Interviewer: The target is a DUF2493 domain-containing protein from Pseudomonadota: MPVRIIVCGGRDYADRARVFEVLDKVHALRVIAEVIQGDAPGADSLAKEWAKARGIKHTDCPADLKSLGRRAGPVRNRYMLTLKPDGVVAFSGGRGTLDMCRAAQEAGVPVYRP

The starting binder is a nanobody: QGQLVESGGGLVQPGGSLRLSCADAGSDFSTYIMAWYRQAPGKERELVARIDFLDDKKYADFVKGRFTISRDNAKSTLYLQMNSLKPEDTAMYYCARRALFTPPSDAYWGQGTRVTVSA

Predicted structure:
């Protein structure tokens, strides 16, 4: 069965080759149908780039900083989980990435941390 | 459904070494996340080390560089090289595998191999 995944990681995550290696391997194992990401710089943007390069659907979920301030990231992370993803791929990152992983665990969504 | 068969356990003196093996009789060995767990009497089962399908490795803090996990995809075998063994390492050691993005209940376990470290 094809999978829909959330991809997250640090805003300063820059290792494009690593993102492509990981997502290519995941895709080979579990056919990725859709990449869901937060439209931030770094890991999010690299995952979107991967989806475009491989002709895979991507869904952008930016944080509403104007309306929600400090809560924008956590609210956006939980919104992404309402899209019923099959898993999360979490590249190295800071507090926002840890929040995404925690929220996924609470929602019973498996997390893979390459 | 493949079977996991651990071997290499035994009795060893403190400071000694053992190499555990886990043969996977099933298919698609290279696609799994593989792990070693251990369980001492009266304690919860705990992760020792894992190796994923990209050969990325993670170790529990108590390993402190003494153990090395590895896999040989050609032989469908997972290894744990255990050096500088201590009495605290005495436990039943289990091989486990899990496919990416499957429920935890789908993890498959071997029967275990016993390691005893005593003078």
């Amino acid at each position: 069965m094809p999978v829909r995944i959330i991809v997250c990681g640090g805003r300063d995550y820059a290792d494009r080759a690593r993102v492509f290696e990981v997502l290519d391997k995941v895709h080979a194992l579990r056919v990725i149908a859709e990449v869901i990401q937060g439209d931030a710089p770094g890991a999010d943007s690299l995952a979107k780039e991967w989806a475009k390069a491989r002709g895979i659907k991507h869904t952008d979920c930016p944080a509403d900083l104007k309306s929600l301030g400090r809560r924008a990231g956590p609210v956006r992370n939980r919104y992404m989980l309402t899209l019923k993803p099959d898993g999360v791929v979490a590249f190295s990152g800071g507090r926002g990435t840890l929040d995404m992983c925690r929220a996924a665990q609470e929602a019973g969504v498996p997390v893979y941390r390459p | 459904q493949g079977q996991l068969v651990e071997s290499g356990g035994g009795l060893v003196q403190p400071g000694g070494s053992l190499r555990l093996s886990c043969a996977d009789a099933g298919s698609d060995f290279s696609t799994y996340i593989m792990a070693w767990y251990r369980q001492a009497p009266g304690k919860e089962r705990e992760l020792v080390a894992r190796i994923d399908f990209l050969d990325d490795k993670k170790y529990a803090d108590f390993v402190k560089g003494r153990f090395t996990i590895s896999r040989d995809n050609a032989k469908s075998t997972l290894y744990l090289q255990m050096n500088s063994l201590k009495p605290e390492d005495t436990a039943m050691y289990y091989c486990a595998r899990r496919a990416l993005f499957t429920p935890p209940s789908d993890a498959y376990w071997g029967q275990g191999t016993r390691v005893t470290v005593s003078a």

Where do they meet?

Designer: The site spans a helical stretch of the target from R18 to L29, strand residues including I5, G87 and V89, and loop residues including R30, P110 and Y112. The nanobody's CDR2 lies against the helix and Y112, while its CDR3 brings in L100 and F101. Numbering is sequential along each chain and follows no antibody scheme. All the structures and binding effects here come from computation, not measurement.

Interviewer: With the starting design as the reference, what does L100M do in CDR3?

Designer: It is expected to hurt. Leucine rests against target V26 and Y112, and its backbone hydrogen-bonds to target R30. The methionine variant has no reliable predicted pose, so its contacts cannot explain why.

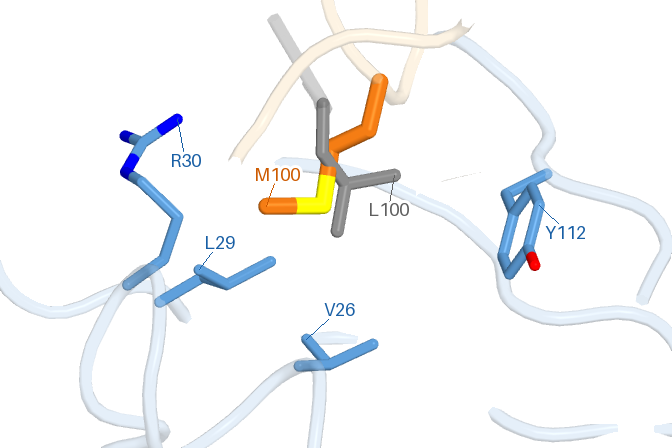
L100M near target V26, L29, R30 and Y112, with the old side chain gray, the new one orange and target residues blue. The close-ups each come from a single predicted structure, whose polar contacts are dashed; only those that persist from model to model count as bonds in the text.

Interviewer: What about L54D, in CDR2?

Designer: That is expected to enhance affinity. Leucine touches V22 and K25 on the target helix. Aspartate stays against K25 and forms salt bridges with it and target R18, so matching these positive charges plausibly accounts for the gain. This variant becomes the reference.

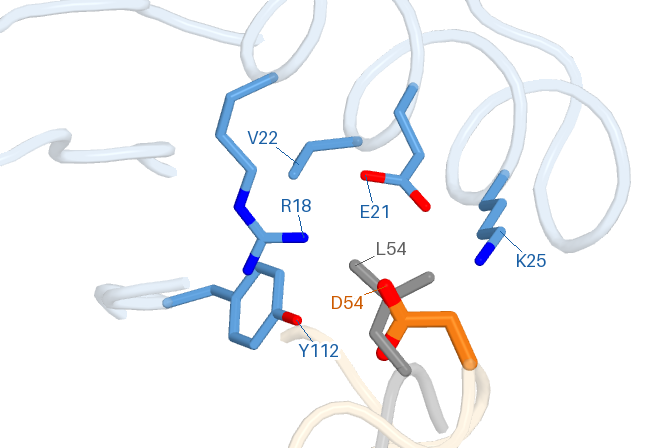
L54D beside target R18, V22 and K25.

Interviewer: And P103F, in CDR3?

Designer: It is predicted to be helpful. Proline only grazes target P110, whereas phenylalanine lies across target G108, V109 and P110. The broad ring probably extends the interface by covering loop surface that proline cannot reach. The reference now carries L54D and P103F.

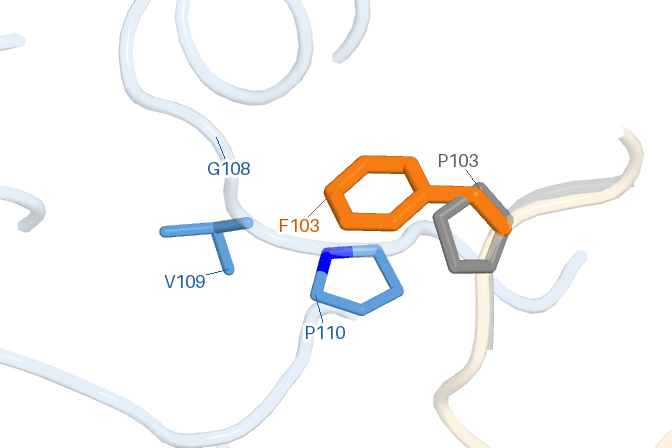
P103F beside target G108, V109 and P110.

Interviewer: How does L100F fare?

Designer: It is expected to reduce affinity sharply. In this reference, leucine nestles among target V26, L29 and Y112. Phenylalanine keeps V26 and Y112 but loses L29, which suggests that a flat, rigid ring fits less well than a compact, branched chain.

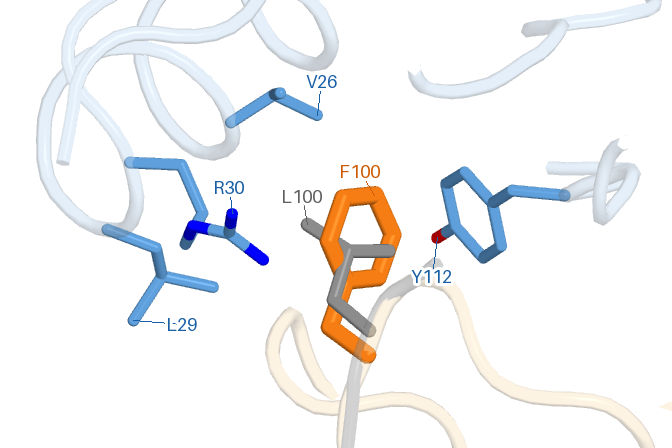
L100F with target V26, L29, R30 and Y112.

Interviewer: What does L100M do in this reference?

Designer: Here it is predicted to be very harmful. Methionine touches target V26, L29 and Y112 just as leucine does, and an unfavorable approach of binder K58 to target R18, both positive, even disappears. The contacts don't explain the loss, though ordering a more flexible side chain may carry a cost.

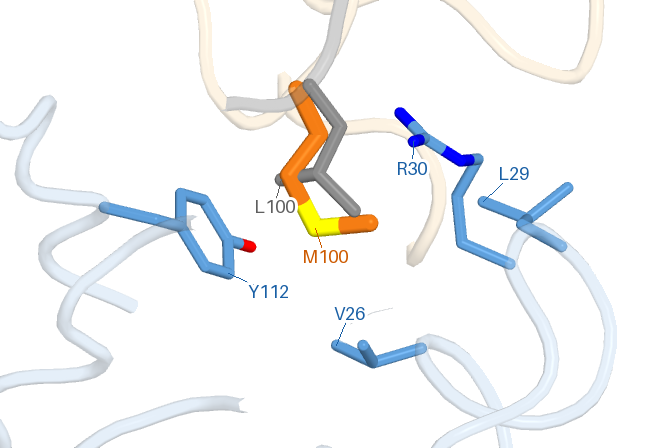
L100M with target V26, L29, R30 and Y112.

Interviewer: And F101E, next door?

Designer: That is expected to hurt badly. Phenylalanine sits against target I5, V26, G87, V89 and Y112, a largely nonpolar patch. The glutamate variant cannot be placed with confidence, but burying a charge there would presumably be costly, as would losing the ring.

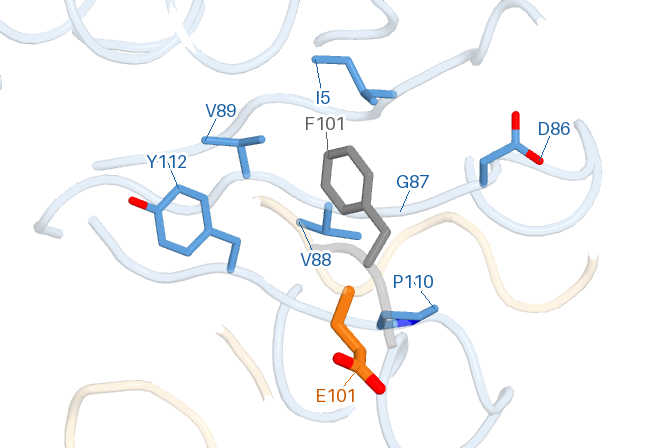
F101E near target I5, G87, V89 and Y112.

Interviewer: Back in CDR2, what happens with D52V?

Designer: It is predicted to be harmless, with no clear gain, so the reference keeps D52. Valine still touches target Y112 but gives up aspartate's hydrogen bond to it. Binder D56 now hydrogen-bonds to that tyrosine, and binder D55 pairs with target K25 while nearing the like-charged target E21. Binder I33 and D54 lose their packing, and binder K58 moves clear of target R18. These shifts may roughly cancel.

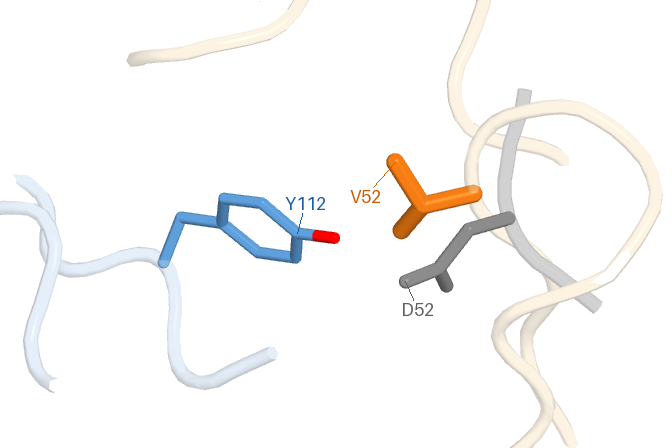
D52V beside target Y112.

Interviewer: What about F103S?

Designer: The substitution is expected to reduce affinity. Serine merely brushes target P110, where phenylalanine covers G108 through P110. That supports the idea that covering this loop matters.

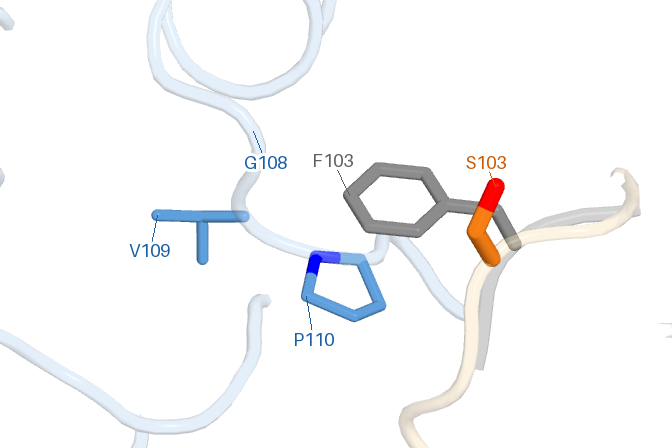
F103S with target G108, V109 and P110.

Interviewer: And D54Q?

Designer: It is predicted to be harmful. In this reference, aspartate rests against target K25, although its earlier salt bridges are not evident. Glutamine touches both K25 and V22 but has no negative charge. Elsewhere, binder I33 leaves target Y112, and binder R50 loses its hydrogen bond to the backbone of target R113. Those losses may outweigh the relief of binder K58 parting from target R18.

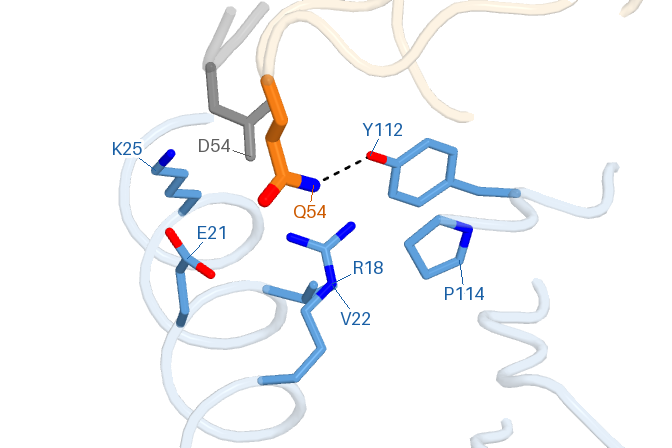
D54Q near target R18, V22 and K25.

Interviewer: What does F103R do?

Designer: It is expected to hurt. Arginine only skims target G108 and P110, and binder F101 loses touch with target Y112. Length alone apparently cannot replace an aromatic face lying on that loop.

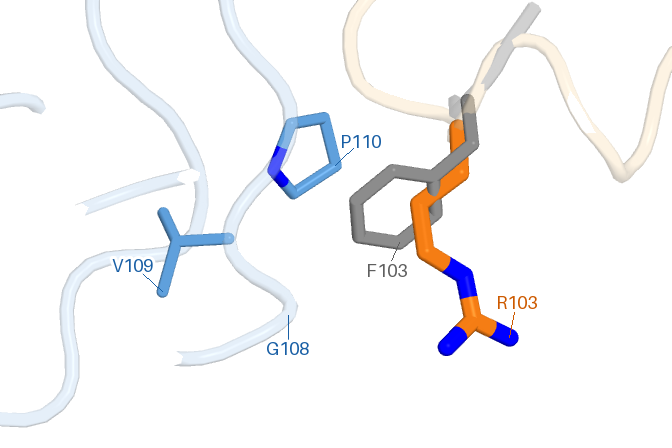
F103R with target G108, V109 and P110.

Interviewer: How about T102F, also in CDR3?

Designer: This one is predicted to be strongly harmful. Threonine and phenylalanine each make only glancing contact with target P110, so the ring adds no real packing. Binder L100 gains a backbone hydrogen bond to target R30, and the contacts leave the large drop unexplained.

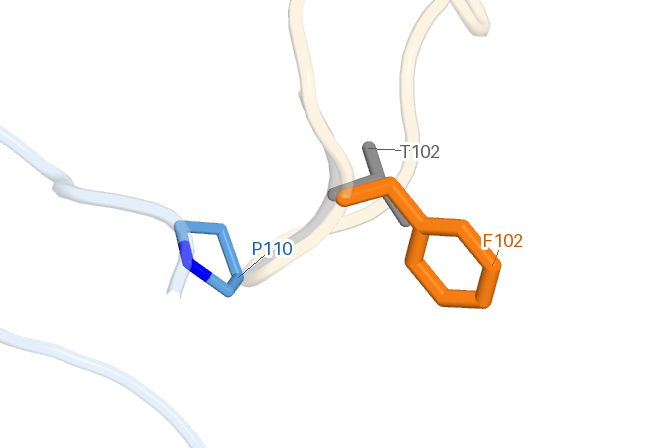
T102F beside target P110.

Interviewer: What happens with R50L and F53L together in CDR2?

Designer: The pair is expected to reduce affinity greatly. Binder R50 hydrogen-bonds to the backbone of target R113, and binder F53 spans target K25, V26, L29 and Y112. A leucine side chain offers neither that bond nor a ring. The variant has no dependable pose, however, and neither substitution can be blamed alone.

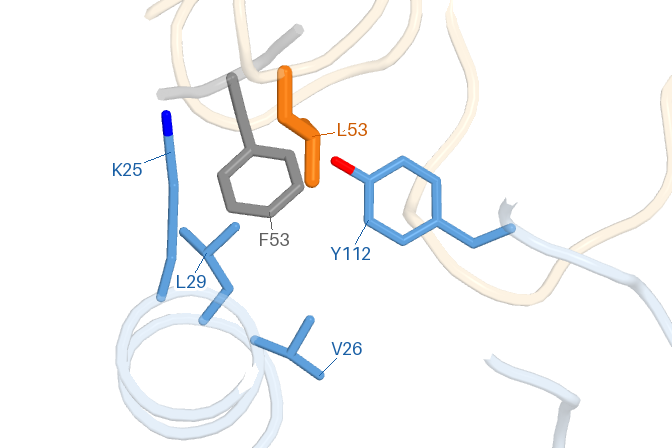
F53L near target K25, V26, L29 and Y112.

Interviewer: And L100W?

Designer: It is expected to hurt severely. No trustworthy pose emerges, so I can only infer that tryptophan is too bulky for leucine's place among target V26, L29 and Y112. Taken with methionine and phenylalanine, it suggests that this position depends on shape as well as hydrophobicity.

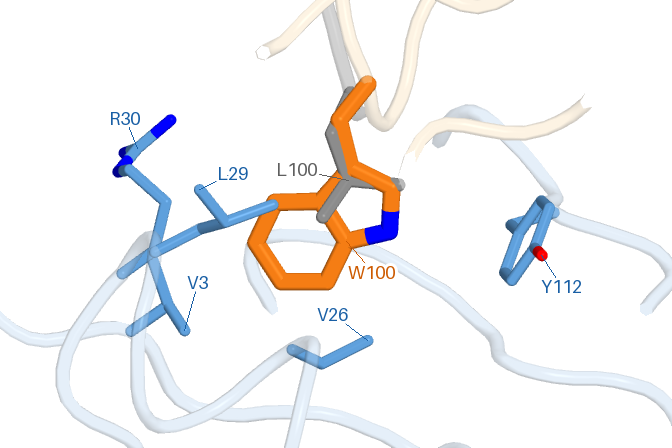
L100W near target V3, V26, L29 and Y112.

Interviewer: What about D54L with D56T?

Designer: Together they are expected to help, and this variant becomes the reference. Where aspartate 54 touches target K25, leucine lies along E21, V22 and K25. At binder position 56, a salt bridge to target R18 becomes a hydrogen bond from threonine. Binder K58 no longer sits close to R18, while binder L100 loses target L29.

Since aspartate outranks leucine at 54 in the starting design, the preference may depend on the neighbors. Charge pairing and nonpolar packing could be alternative ways to engage this helix. The substitutions arrive together, so neither gets sole credit.

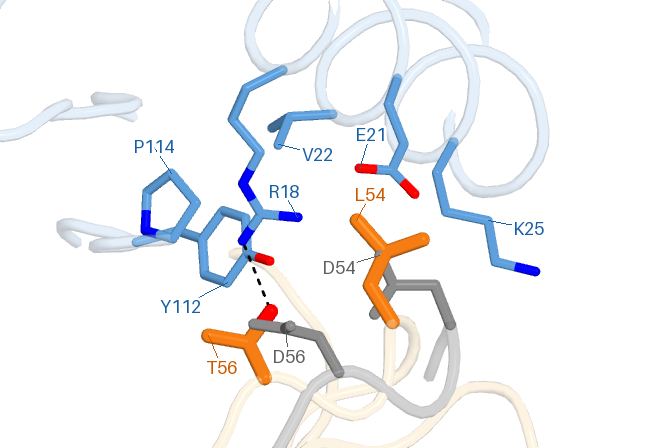
D54L and D56T near target R18, E21, V22 and K25.

Interviewer: How does D52A compare?

Designer: It is predicted to be highly harmful. Alanine still touches target Y112 but loses the hydrogen bond, and a new contact between binder F53 and target V26 does not make up for it. Valine also lacks that bond yet is tolerated, perhaps because it fills more space or because D56, now threonine, supplies a replacement in that variant.

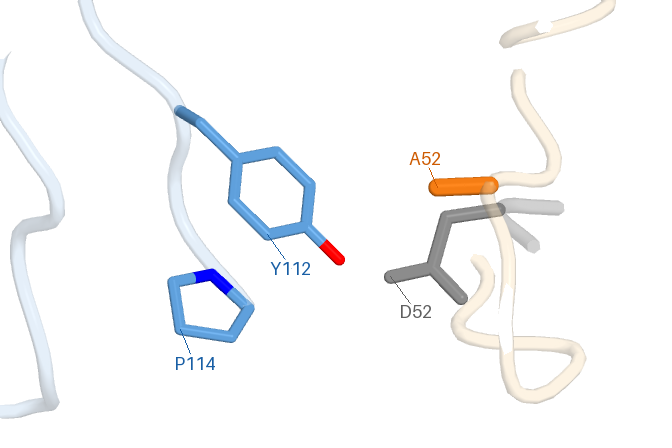
D52A beside target Y112 and P114.

Interviewer: And S105E, in CDR3?

Designer: It is expected to leave affinity about unchanged. Neither serine nor glutamate makes lasting contact with the target, which probably explains the indifference. The reference keeps serine.

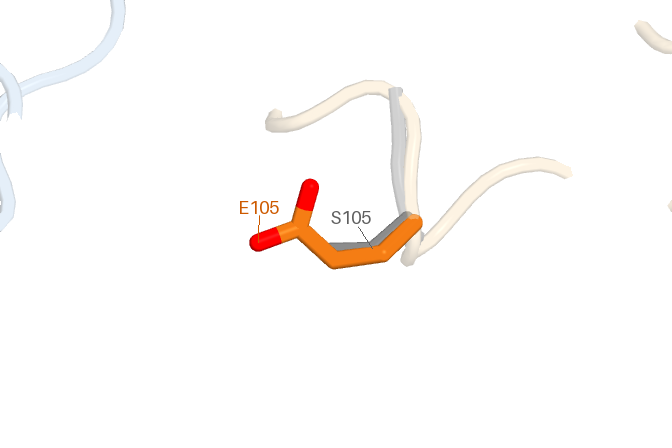
S105E, with no target residue close enough to be drawn.

Interviewer: Which design comes out best overall?

Designer: The one carrying D56T and P103F, with position 54 back at its starting leucine. It is predicted to bind far better than the start, and its interface is modelled with confidence: QGQLVESGGGLVQPGGSLRLSCADAGSDFSTYIMAWYRQAPGKERELVARIDFLDTKKYADFVKGRFTISRDNAKSTLYLQMNSLKPEDTAMYYCARRALFTFPSDAYWGQGTRVTVSA

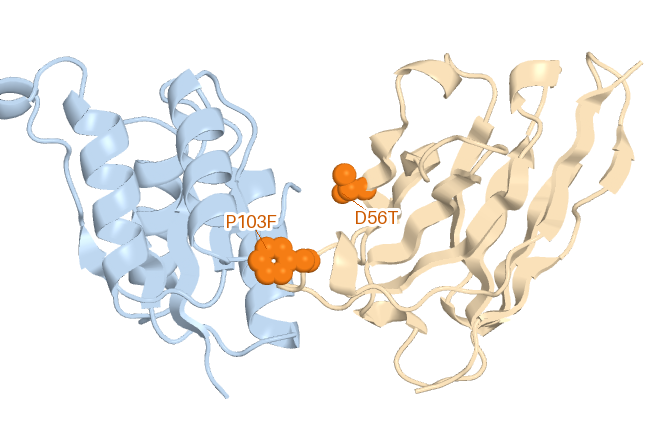
The whole final complex, with the target pale blue, the binder pale orange and side chains that differ from the start as orange spheres.

Interviewer: So what does this target want from a binder?

Designer: The predictions favor a closely fitted nonpolar core. In the binder's CDR3, that means leucine at 100 against target V26 and Y112, phenylalanine at 101 reaching the target's strands, and phenylalanine at 103 covering target G108 through P110.

In CDR2, they favor keeping R50 and F53, judged only as a pair, with the ring between the target helix and Y112. Aspartate at 52 hydrogen-bonds to that tyrosine, though valine is tolerated alongside D54 and D56. Facing the helix, leucine at 54 with threonine at 56 ranks best, ahead of aspartate at both.

They argue against methionine or aromatic bulk at binder position 100, glutamate at 101, phenylalanine at 102, serine or arginine at 103, alanine at 52 and glutamine at 54.